# Designing a nanobody against ribosomal protein uS17

This site asks a binder to handle two kinds of chemistry at once. Its β-strands present nonpolar side chains that favor burial, while nearby charges and backbone groups need polar partners or access to water. The target is small ribosomal subunit protein uS17 from a Candidatus Helarchaeota archaeon.

Target sequence: MVRDIGFEVEAPRKECDDPHCPFHGTLPLRGRIFNGIVIRQRMSDACVVRRDFLRYIPKYNRYERQHSNINCHVSPCIEISAGDAVKIAECRPISKTISFAVVELIESE

Starting nanobody: QVQLVESGGALVQPGGSLRLSCAASGFTIRRKYLRWYRQAPGKEREWVAGMYEEYGMISYEDSVKGRFTISRDDARNTVYLQMNSLKPEDTAVYYCNVHSRRNYWGQGTQVTVSS

Backbone model:
């Protein structure tokens, strides 16, 4: 049974028993949503996602490109590897370093 | 028919440079996710670099950051990987990848860094 996670995403086709899965477990998703690139995978349940963003610098009246690396939970029902584009959503802290979960693989045109 | 053809692989000395090319035919590379992977003997294929136009993002695997540069030429429908300061551990077959709804791979080009 796949939960409605409150975002417009394609639900995964595979099922899983992960209690931290947004779709098959009980993990509530709240807060911000970002797109990013998986730069490192940590086995089947975590990854590091890089997101880039622009920050306005008022002193110089210009934008500066910045990035952050975000530790994310990934459930077994979503297969990812380094180099994949993903959508991630904020969740309650699962651990000291993980407060985001992968919700979708993103495809180009 | 859809095809990706890599070229530019060679034997080079440590510290040297190479530029790999990946010519696409049968589709346009515009708005596609463009990636380079490599596979060393006895190892799994690993991601090296990606260009993700939709997000304005270029990203690199940590060990190549600052040395490799991915780029594109839309008029020639070609993706490039400029590789500088090459090290023996960069020795691998390098593959071009275009990932969208379908996953297209080239045949690979051999890069060998040895004295």
């Amino acid at each position: 049974m796949v939960r409605d996670i409150g975002f417009e995403v394609e639900a995964p086709r595979k099922e899983c028993d992960d209690p931290h899965c947004p779709f098959h477990g009980t993990l509530p998703l709240r807060g911000r949503i970002f797109n990013g690139i998986v730069i490192r995978q940590r086995m089947s349940d975590a990854c590091v996602v890089r997101r880039d963003f622009l920050r306005y610098i008022p002193k110089y009246n210009r934008y500066e490109r910045q990035h952050s690396n975000i530790n994310c939970h990934v459930s077994p029902c979503i297969e990812i590897s380094a180099g994949d584009a993903v959508k991630i959503a904020e969740c309650r802290p699962i651990s000291k370093t993980i407060s985001f979960a992968v919700v979708e693989l993103i495809e180009s045109e | 028919q859809v095809q990706l053809v890599e070229s530019g692989g060679a034997l080079v000395q440590p510290g040297g440079s190479l530029r790999l090319s990946c010519a696409a035919s049968g589709f346009t590379i515009r708005r596609k996710y463009l990636r380079w992977y490599r596979q060393a003997p006895g190892k799994e294929r690993e991601w090296v670099a990606g260009m993700y136009e939709e997000y304005g993002m270029i990203s690199y695997e940590d060990s190549v950051k600052g040395r490799f540069t991915i780029s594109r030429d839309d008029a020639r429908n070609t993706v490039y990987l400029q590789m500088n300061s090459l090290k023996p551990e960069d020795t691998a077959v390098y593959y071009c990848n275009v990932h969208s709804r379908r996953n297209y791979w080239g045949q690979g080009t051999q890069v060998t860094v040895s004295s």

All structures and binding outcomes here are predictions from modeled interfaces, not measurements. Numbering is sequential along each chain rather than by antibody convention. Every change is in the binder, and each step is compared with the reference, the best design so far.

## Step 1: CDR1 and CDR3

When introduced into this binder, Arg35→Trp + Ser100→Tyr sharply impairs predicted binding. In the reference, Arg35 forms a salt bridge with target Asp84 and hydrogen-bonds to the backbone of target Gly83, while Ser100 only grazes the target's C-terminus. The variant has no reliable pose. A rigid indole may fit poorly where the flexible arginine lies, but either change could be responsible.

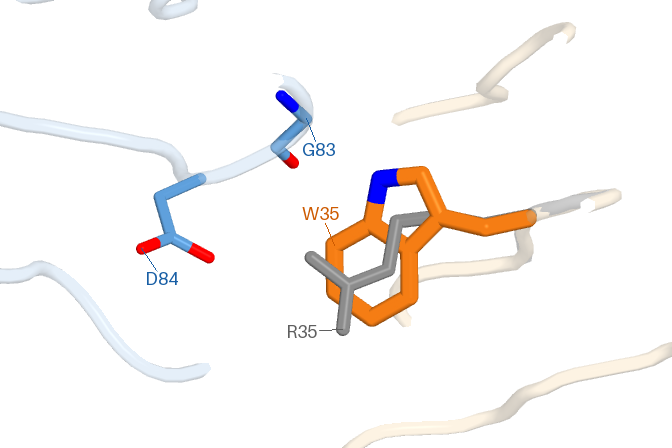
Arg35→Trp laid onto the earlier pose near target Gly83 and Asp84, with the old side chain gray, the new one orange and target residues blue. Each close-up shows one of several predicted models, with close polar atoms joined by dashes; some don't hold up in repeat predictions, and the text doesn't count them.

## Step 2: CDR1

The takeaway for Arg31→Asp + Lys32→Glu is that modeled binding deteriorates greatly. Arg31 pairs with target Glu109 in the reference, and Lys32 brushes target Ser108 and Glu109. The variant finds no convincing placement, plausibly because two new carboxylates face an already acidic tail.

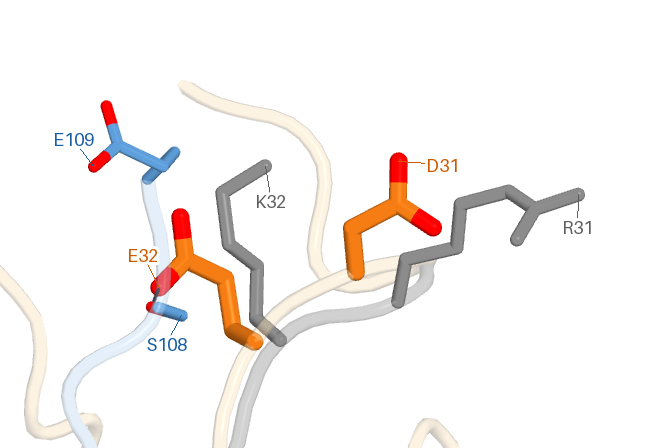
Arg31→Asp + Lys32→Glu near target Ser108 and Glu109.

## Step 3: CDR1

If the binder takes on Tyr33→Phe + Arg35→Ile, its engagement with the target will likely be preserved. Phe33 keeps the tyrosine's packing on target Ala85, Glu107 and Ser108 and its backbone hydrogen bond to Ser108, and adds target Ile106. Ile35 gives up both of the arginine's polar contacts. New hydrogen bonds from binder Ser59 and Tyr60 to target Asp52 and Arg50, respectively, may compensate. The starting design remains the reference.

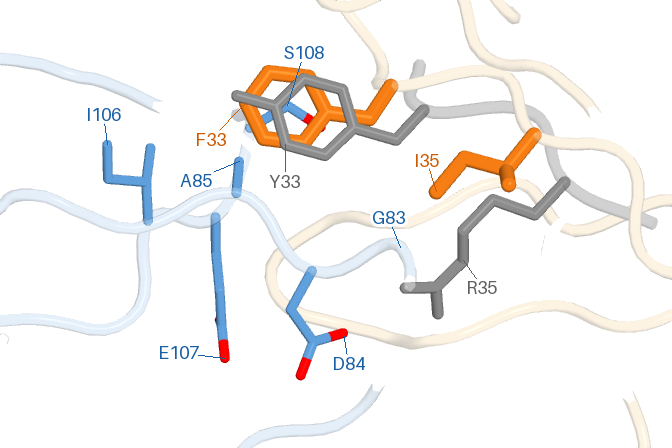
Tyr33→Phe + Arg35→Ile with target Gly83 to Ala85 and Ile106 to Ser108.

## Step 4: CDR2 and CDR3

Introducing Tyr55→Glu + Ser100→Tyr has essentially no effect on predicted binding. Glu55 loses the ring's packing on target Asn35 and Ile106, while Tyr100 settles against target Glu109 and binder His99 against target Glu107. Loss and gain may cancel, and the pair is not kept. Since Tyr100 is tolerated here, Trp35 becomes the likelier problem in step 1.

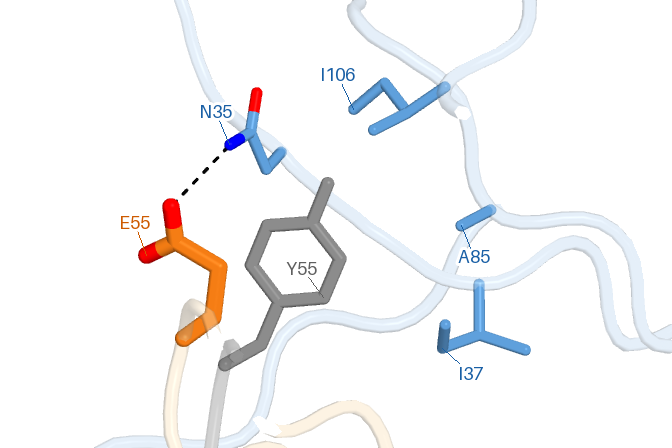
Tyr55→Glu near target Asn35, Ile37, Ala85 and Ile106.

## Step 5: CDR2 and CDR3

For Ser59→Asp + Ser100→Asn, the prediction is that binding deteriorates severely. Both serines make only glancing contact in the reference, Ser59 with target Ile39 and Arg50, and Ser100 with the tail. No dependable pose emerges. Shedding water from a carboxylate beside the isoleucine could be costly, though such light contacts explain little.

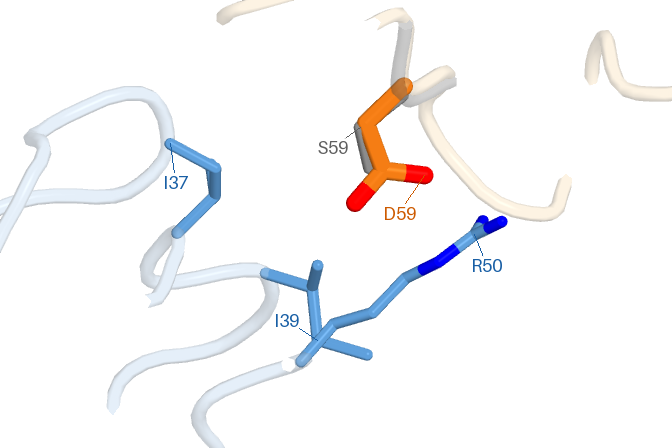
Ser59→Asp laid onto the earlier pose near target Ile37, Ile39 and Arg50.

## Step 6: CDR1 and CDR2

With Arg31→Asn + Tyr52→Arg, engagement will likely be heavily impaired. The pair removes the arginine that reaches target Glu109 and the tyrosine that covers target Ile37 and hydrogen-bonds to the target's Gly83 backbone. The model cannot place the variant with confidence. A charged side chain is probably a poor cover for this nonpolar patch, and the missing salt bridge may also matter.

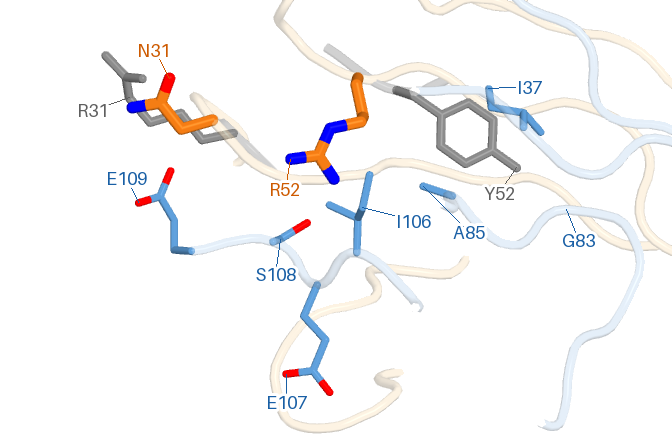
Arg31→Asn + Tyr52→Arg with target Ile37, Gly83, Ala85 and Ile106 to Glu109.

## Step 7: CDR1 and CDR3

When introduced together, Tyr33→Phe + His99→Glu improve predicted binding. Phe33 again extends its packing to target Ile106. Glu99 keeps the histidine's backbone hydrogen bond to target Ser108, adds a bond to that residue's backbone, and packs on target Glu107 and Ser108. This closer hold on the tail appears to outweigh the loss of binder Arg35's salt bridge, although neither change is tested alone. The variant becomes the reference.

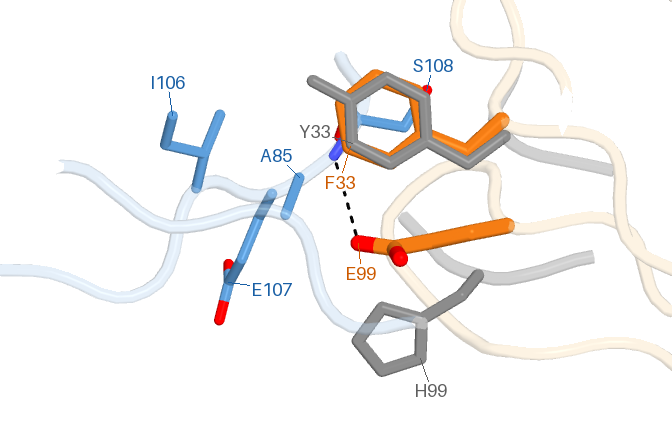
Tyr33→Phe + His99→Glu with target Ala85 and Ile106 to Ser108.

## Step 8: CDR1 and CDR2

The takeaway for Phe33→Val + Tyr52→Leu is a steep fall in expected binding. In the reference, both rings rest on target Ala85, with Phe33 reaching the tail and Tyr52 reaching target Ile37 and Gly83. The variant lacks a trustworthy pose. Shrinking both side chains may leave too little to fill this area, even though the replacements are hydrophobic.

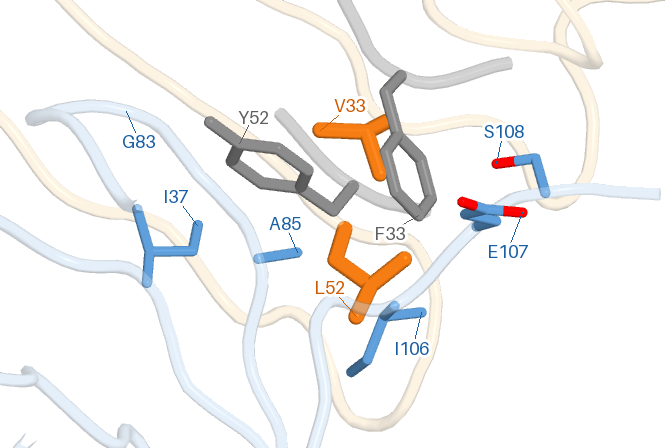
Phe33→Val + Tyr52→Leu with target Ile37, Gly83, Ala85 and Ile106 to Ser108.

## Step 9: CDR1 and CDR3

If the binder takes on Phe33→Ser + Ser100→Ile, its engagement will likely be far weaker. A small polar group replaces the ring lying on target Ala85 and Ile106 to Ser108, and a branched side chain enters beside target Glu109. No clear binding mode results. Lost nonpolar bulk at binder position 33 is a plausible cause, but Ile100 cannot be ruled out.

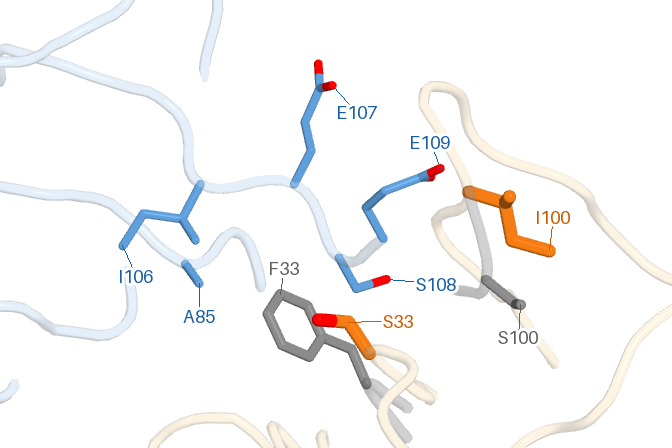
Phe33→Ser + Ser100→Ile with target Ala85 and Ile106 to Glu109.

## Step 10: CDR1

In this binder, Arg31→His + Phe33→Lys impairs predicted binding. Arg31 by now only skims target Ser108, and His31 makes no lasting contact. Lys33 hydrogen-bonds to target Ser108 and the backbone of target Ile106, but loses the ring's packing and its own backbone bond. The new polar contacts seem a poor exchange.

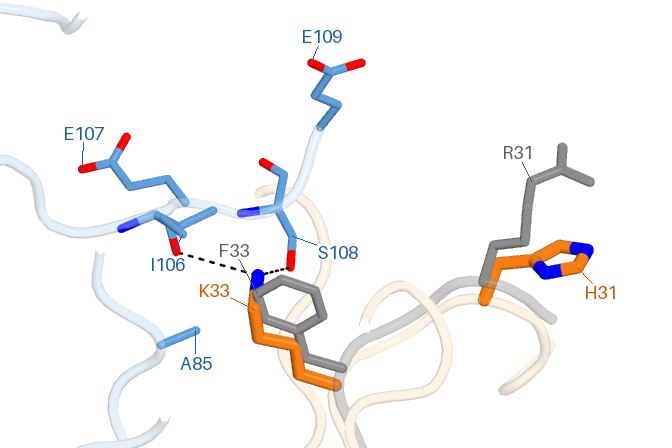
Arg31→His + Phe33→Lys with target Ala85 and Ile106 to Glu109.

## Step 11: CDR1 and CDR2

For Phe33→Leu + Ile58→Pro, modeled binding holds steady. Leu33 keeps the backbone bond and packing at target Ser108 but lets go of the ring's other partners. Ile58 only brushes target Ile37 and Asp52, and Pro58 has no persistent contact. Binder Met57 shifts from target Asn35 and Gly36 toward target Asp52. An aromatic ring at binder position 33 thus looks optional. The reference is unchanged.

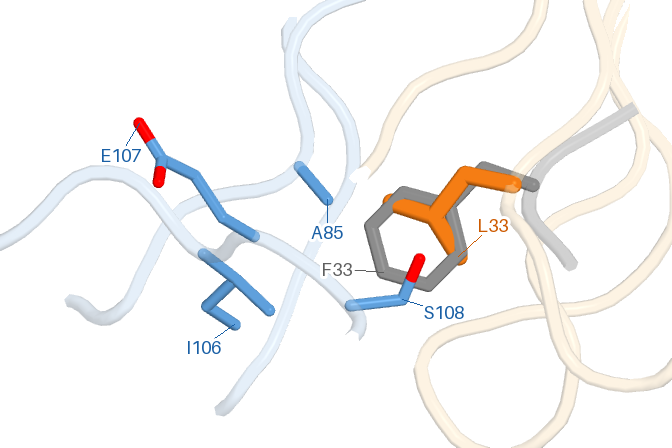
Phe33→Leu with target Ala85 and Ile106 to Ser108.

## Step 12: CDR1 and CDR2

With Phe33→Trp + Ser59→Met, engagement will likely be greatly impaired. Trp33 packs on the same target residues as phenylalanine but loses the backbone hydrogen bond to target Ser108. Met59 keeps the serine's contact with target Ile37 and adds target Arg50, while binder Met57 leaves target Asn35. The extra bulk may push the surfaces out of alignment despite the added packing.

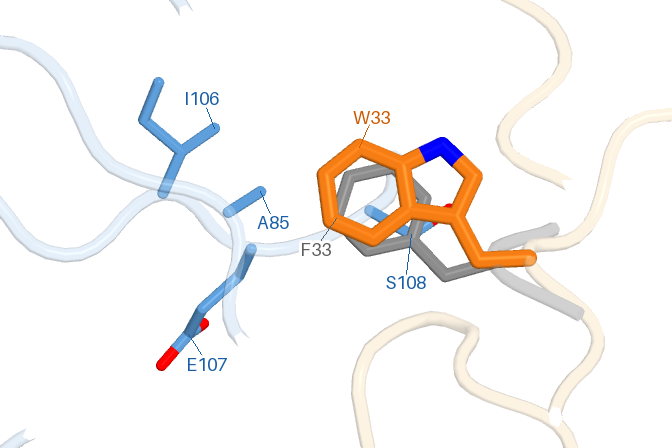
Phe33→Trp with target Ala85 and Ile106 to Ser108.

## Step 13: CDR2

When introduced into this binder, Ile58→Tyr + Ser59→Gly improves predicted binding. Where isoleucine makes only light contact, Tyr58 forms a backbone hydrogen bond to target Arg50. Gly59 gives up the serine's packing on target Ile37. Removing that side chain may let the binder's main chain approach the target strand, though the two contributions cannot be separated. This variant becomes the reference.

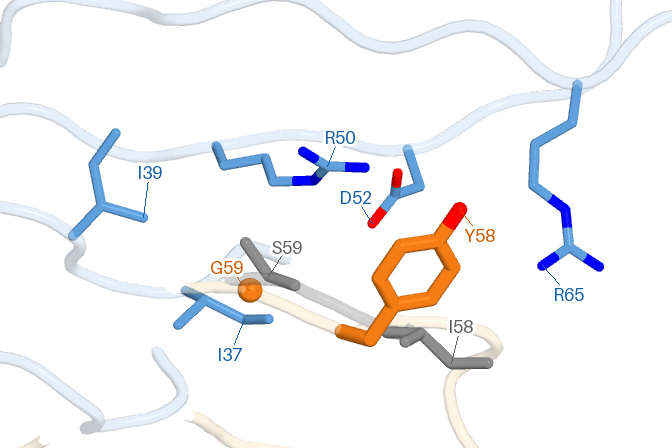
Ile58→Tyr + Ser59→Gly with target Ile37, Ile39, Arg50, Asp52 and Arg65.

## Step 14: CDR1 and CDR2

The takeaway for Phe33→Leu + Tyr58→Ile is that predicted binding deteriorates. Leu33 retains only the backbone bond to target Ser108. Ile58 bonds through its backbone to both target Arg50 and Asp52, so these bonds do not require tyrosine. Binder Arg35 regains its salt bridge, but binder Tyr52 leaves target Ile37 and Gly83, and binder Glu99 loses its bond to the Ser108 backbone. These mixed shifts point to no single cause.

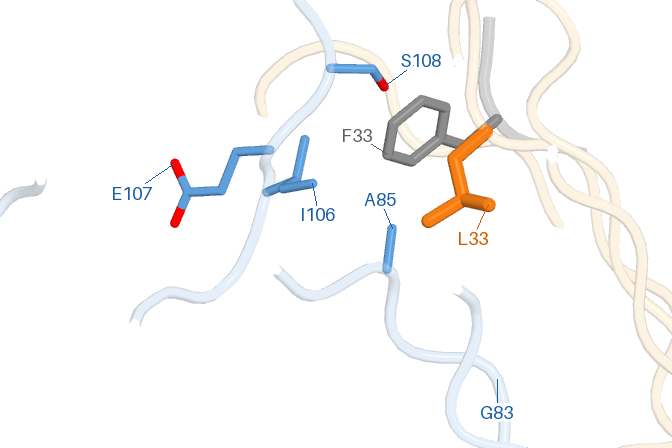
Phe33→Leu with target Gly83, Ala85 and Ile106 to Ser108.

## Step 15: CDR2 and CDR3

If the binder takes on Tyr58→Ile + Glu99→Arg, its engagement will likely be impaired. Ile58 loses the backbone bond to target Arg50 this time. Arg99 gains a salt bridge with target Glu107 but lacks the glutamate's packing and second hydrogen bond. Binder Phe33 moves off the tail toward target Ile37, Gly83 and Asp84, suggesting that the new charge pair comes with a disturbed fit.

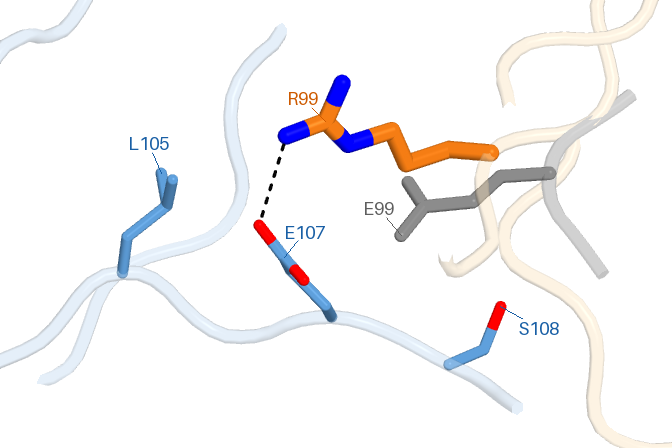
Glu99→Arg with target Leu105, Glu107 and Ser108.

## Step 16: CDR1 and CDR3

Introducing Lys32→Leu + Ser100→Asn weakens modeled binding. Old and new side chains alike only graze the target's tail, but the main-chain hydrogen bond between binder Arg101 and target Ser108 disappears. These peripheral positions may help align the loops, and the lysine's charge may suit the acidic surroundings.

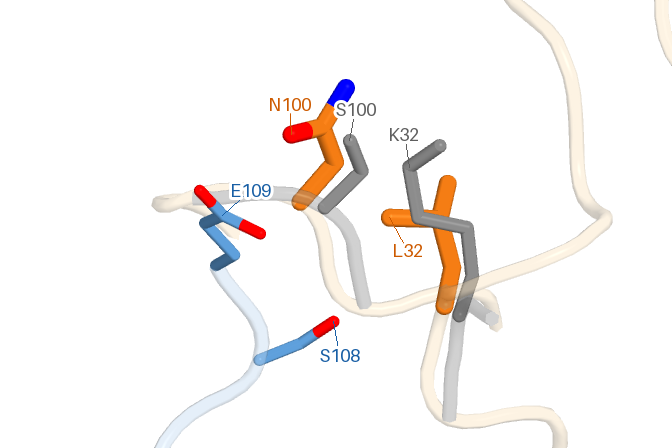
Lys32→Leu + Ser100→Asn near target Ser108 and Glu109.

## Step 17: CDR1 and CDR2

For Phe33→Leu + Glu54→Ala, the prediction is that binding improves. Leu33 drops the ring's packing but holds the backbone bond to target Ser108, and binder position 54 has no stable contact before or after. Binder Tyr52 trades target Ile37 and Gly83 for Ser108, and binder Tyr58 adds a backbone bond to target Asp52. Similar shifts accompany the decline in step 14, so they do not explain the gain. Removing a negative charge or retaining Tyr58 may matter. The variant becomes the reference.

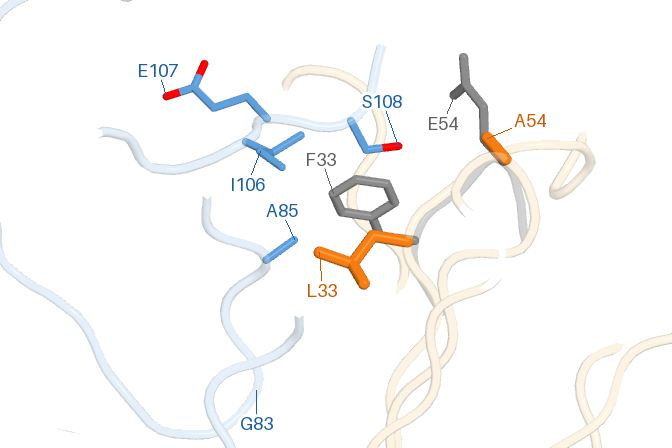
Phe33→Leu + Glu54→Ala with target Gly83, Ala85 and Ile106 to Ser108.

## Step 18: CDR2

With Tyr55→Leu + Gly59→Lys, engagement will likely be severely impaired. In the reference, Tyr55 packs on target Asn35 and Ile106, and Gly59 lies close to target Ile37, Ile39 and Arg50. The variant has no credible pose. Since step 4 tolerates losing Tyr55, suspicion falls more on a long, positive lysine beside the target arginine.

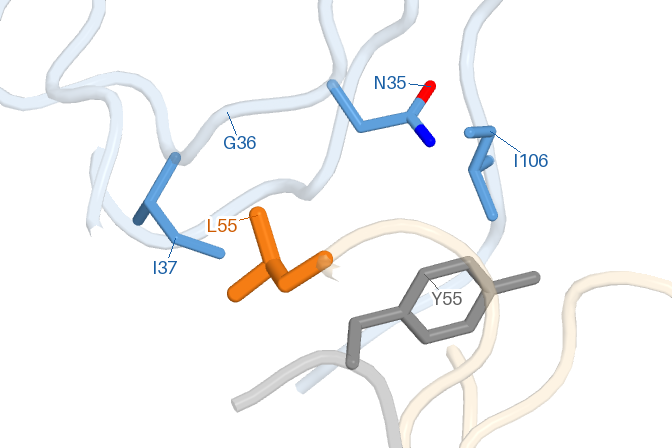
Tyr55→Leu with target Asn35, Gly36, Ile37 and Ile106.

## Step 19: CDR2

When introduced into this binder, Gly56→Leu + Gly59→Glu greatly impairs predicted binding. Gly56 makes a backbone hydrogen bond to target Arg65 in the reference and may adopt a conformation that leucine disfavors. Glu59 could in principle pair with target Arg50, yet the model settles on no pose. Crowding at either former glycine is a reasonable explanation.

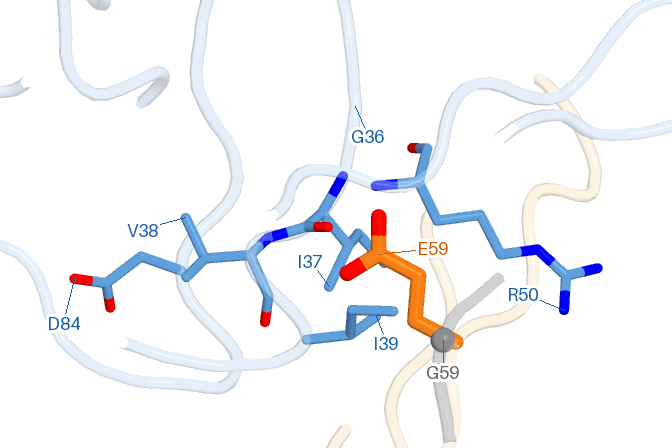
Gly59→Glu laid onto the earlier pose near target Gly36 to Ile39, Arg50 and Asp84.

## The resulting design

The best design comes from step 17 and carries Tyr33→Leu + Glu54→Ala + Ile58→Tyr + Ser59→Gly + His99→Glu. Its modeled interface is confident, and its predicted binding is far better than that of the starting nanobody.

Final sequence: QVQLVESGGALVQPGGSLRLSCAASGFTIRRKLLRWYRQAPGKEREWVAGMYEAYGMYGYEDSVKGRFTISRDDARNTVYLQMNSLKPEDTAVYYCNVESRRNYWGQGTQVTVSS

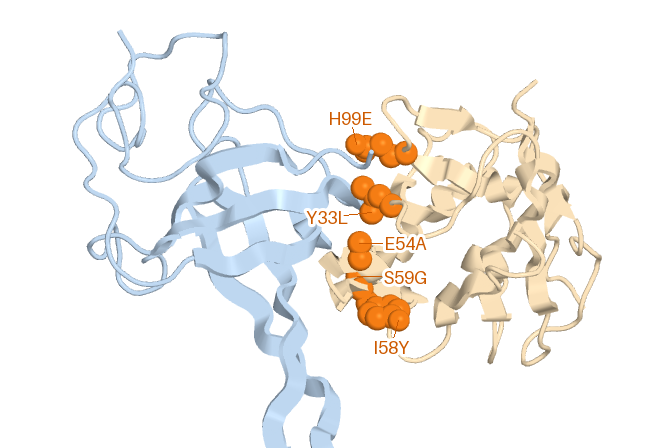
The final complex, with the target pale blue, the binder pale orange and side chains that differ from the start as orange spheres.

## What the target asks of a binder

The predictions favor a close hydrogen-bonded hold on target Ser108, supplied by the backbones of binder residues 33, 99 and 101 and by the Glu99 side chain. Binder position 33 suits leucine, phenylalanine or tyrosine, while variants with valine, serine, lysine or tryptophan there fare worse. Basic residues at binder positions 31 and 32 appear to suit the acidic tail.

Across the strands, the models favor nonpolar cover. Binder Trp47 lies over target Ile37, Ile39, Ala82 and Gly83, with binder Tyr52 on target Ala85, Tyr55 on target Asn35 and Ile106, and Met57 on target Asn35 to Ile37. Backbone bonds from binder Gly56 and Tyr58 reach target Arg65, Arg50 and Asp52. Binder Asp62 pairs with target Arg40, and binder Arg35 with target Asp84, although the latter bridge seems dispensable.

Binder position 59 appears to need glycine or serine, since every variant with something larger there fares far worse, always alongside a second change. The predictions also argue against making binder positions 31 and 32 both acidic, replacing Tyr52, or adding bulk and salt bridges at the expense of backbone hydrogen bonds.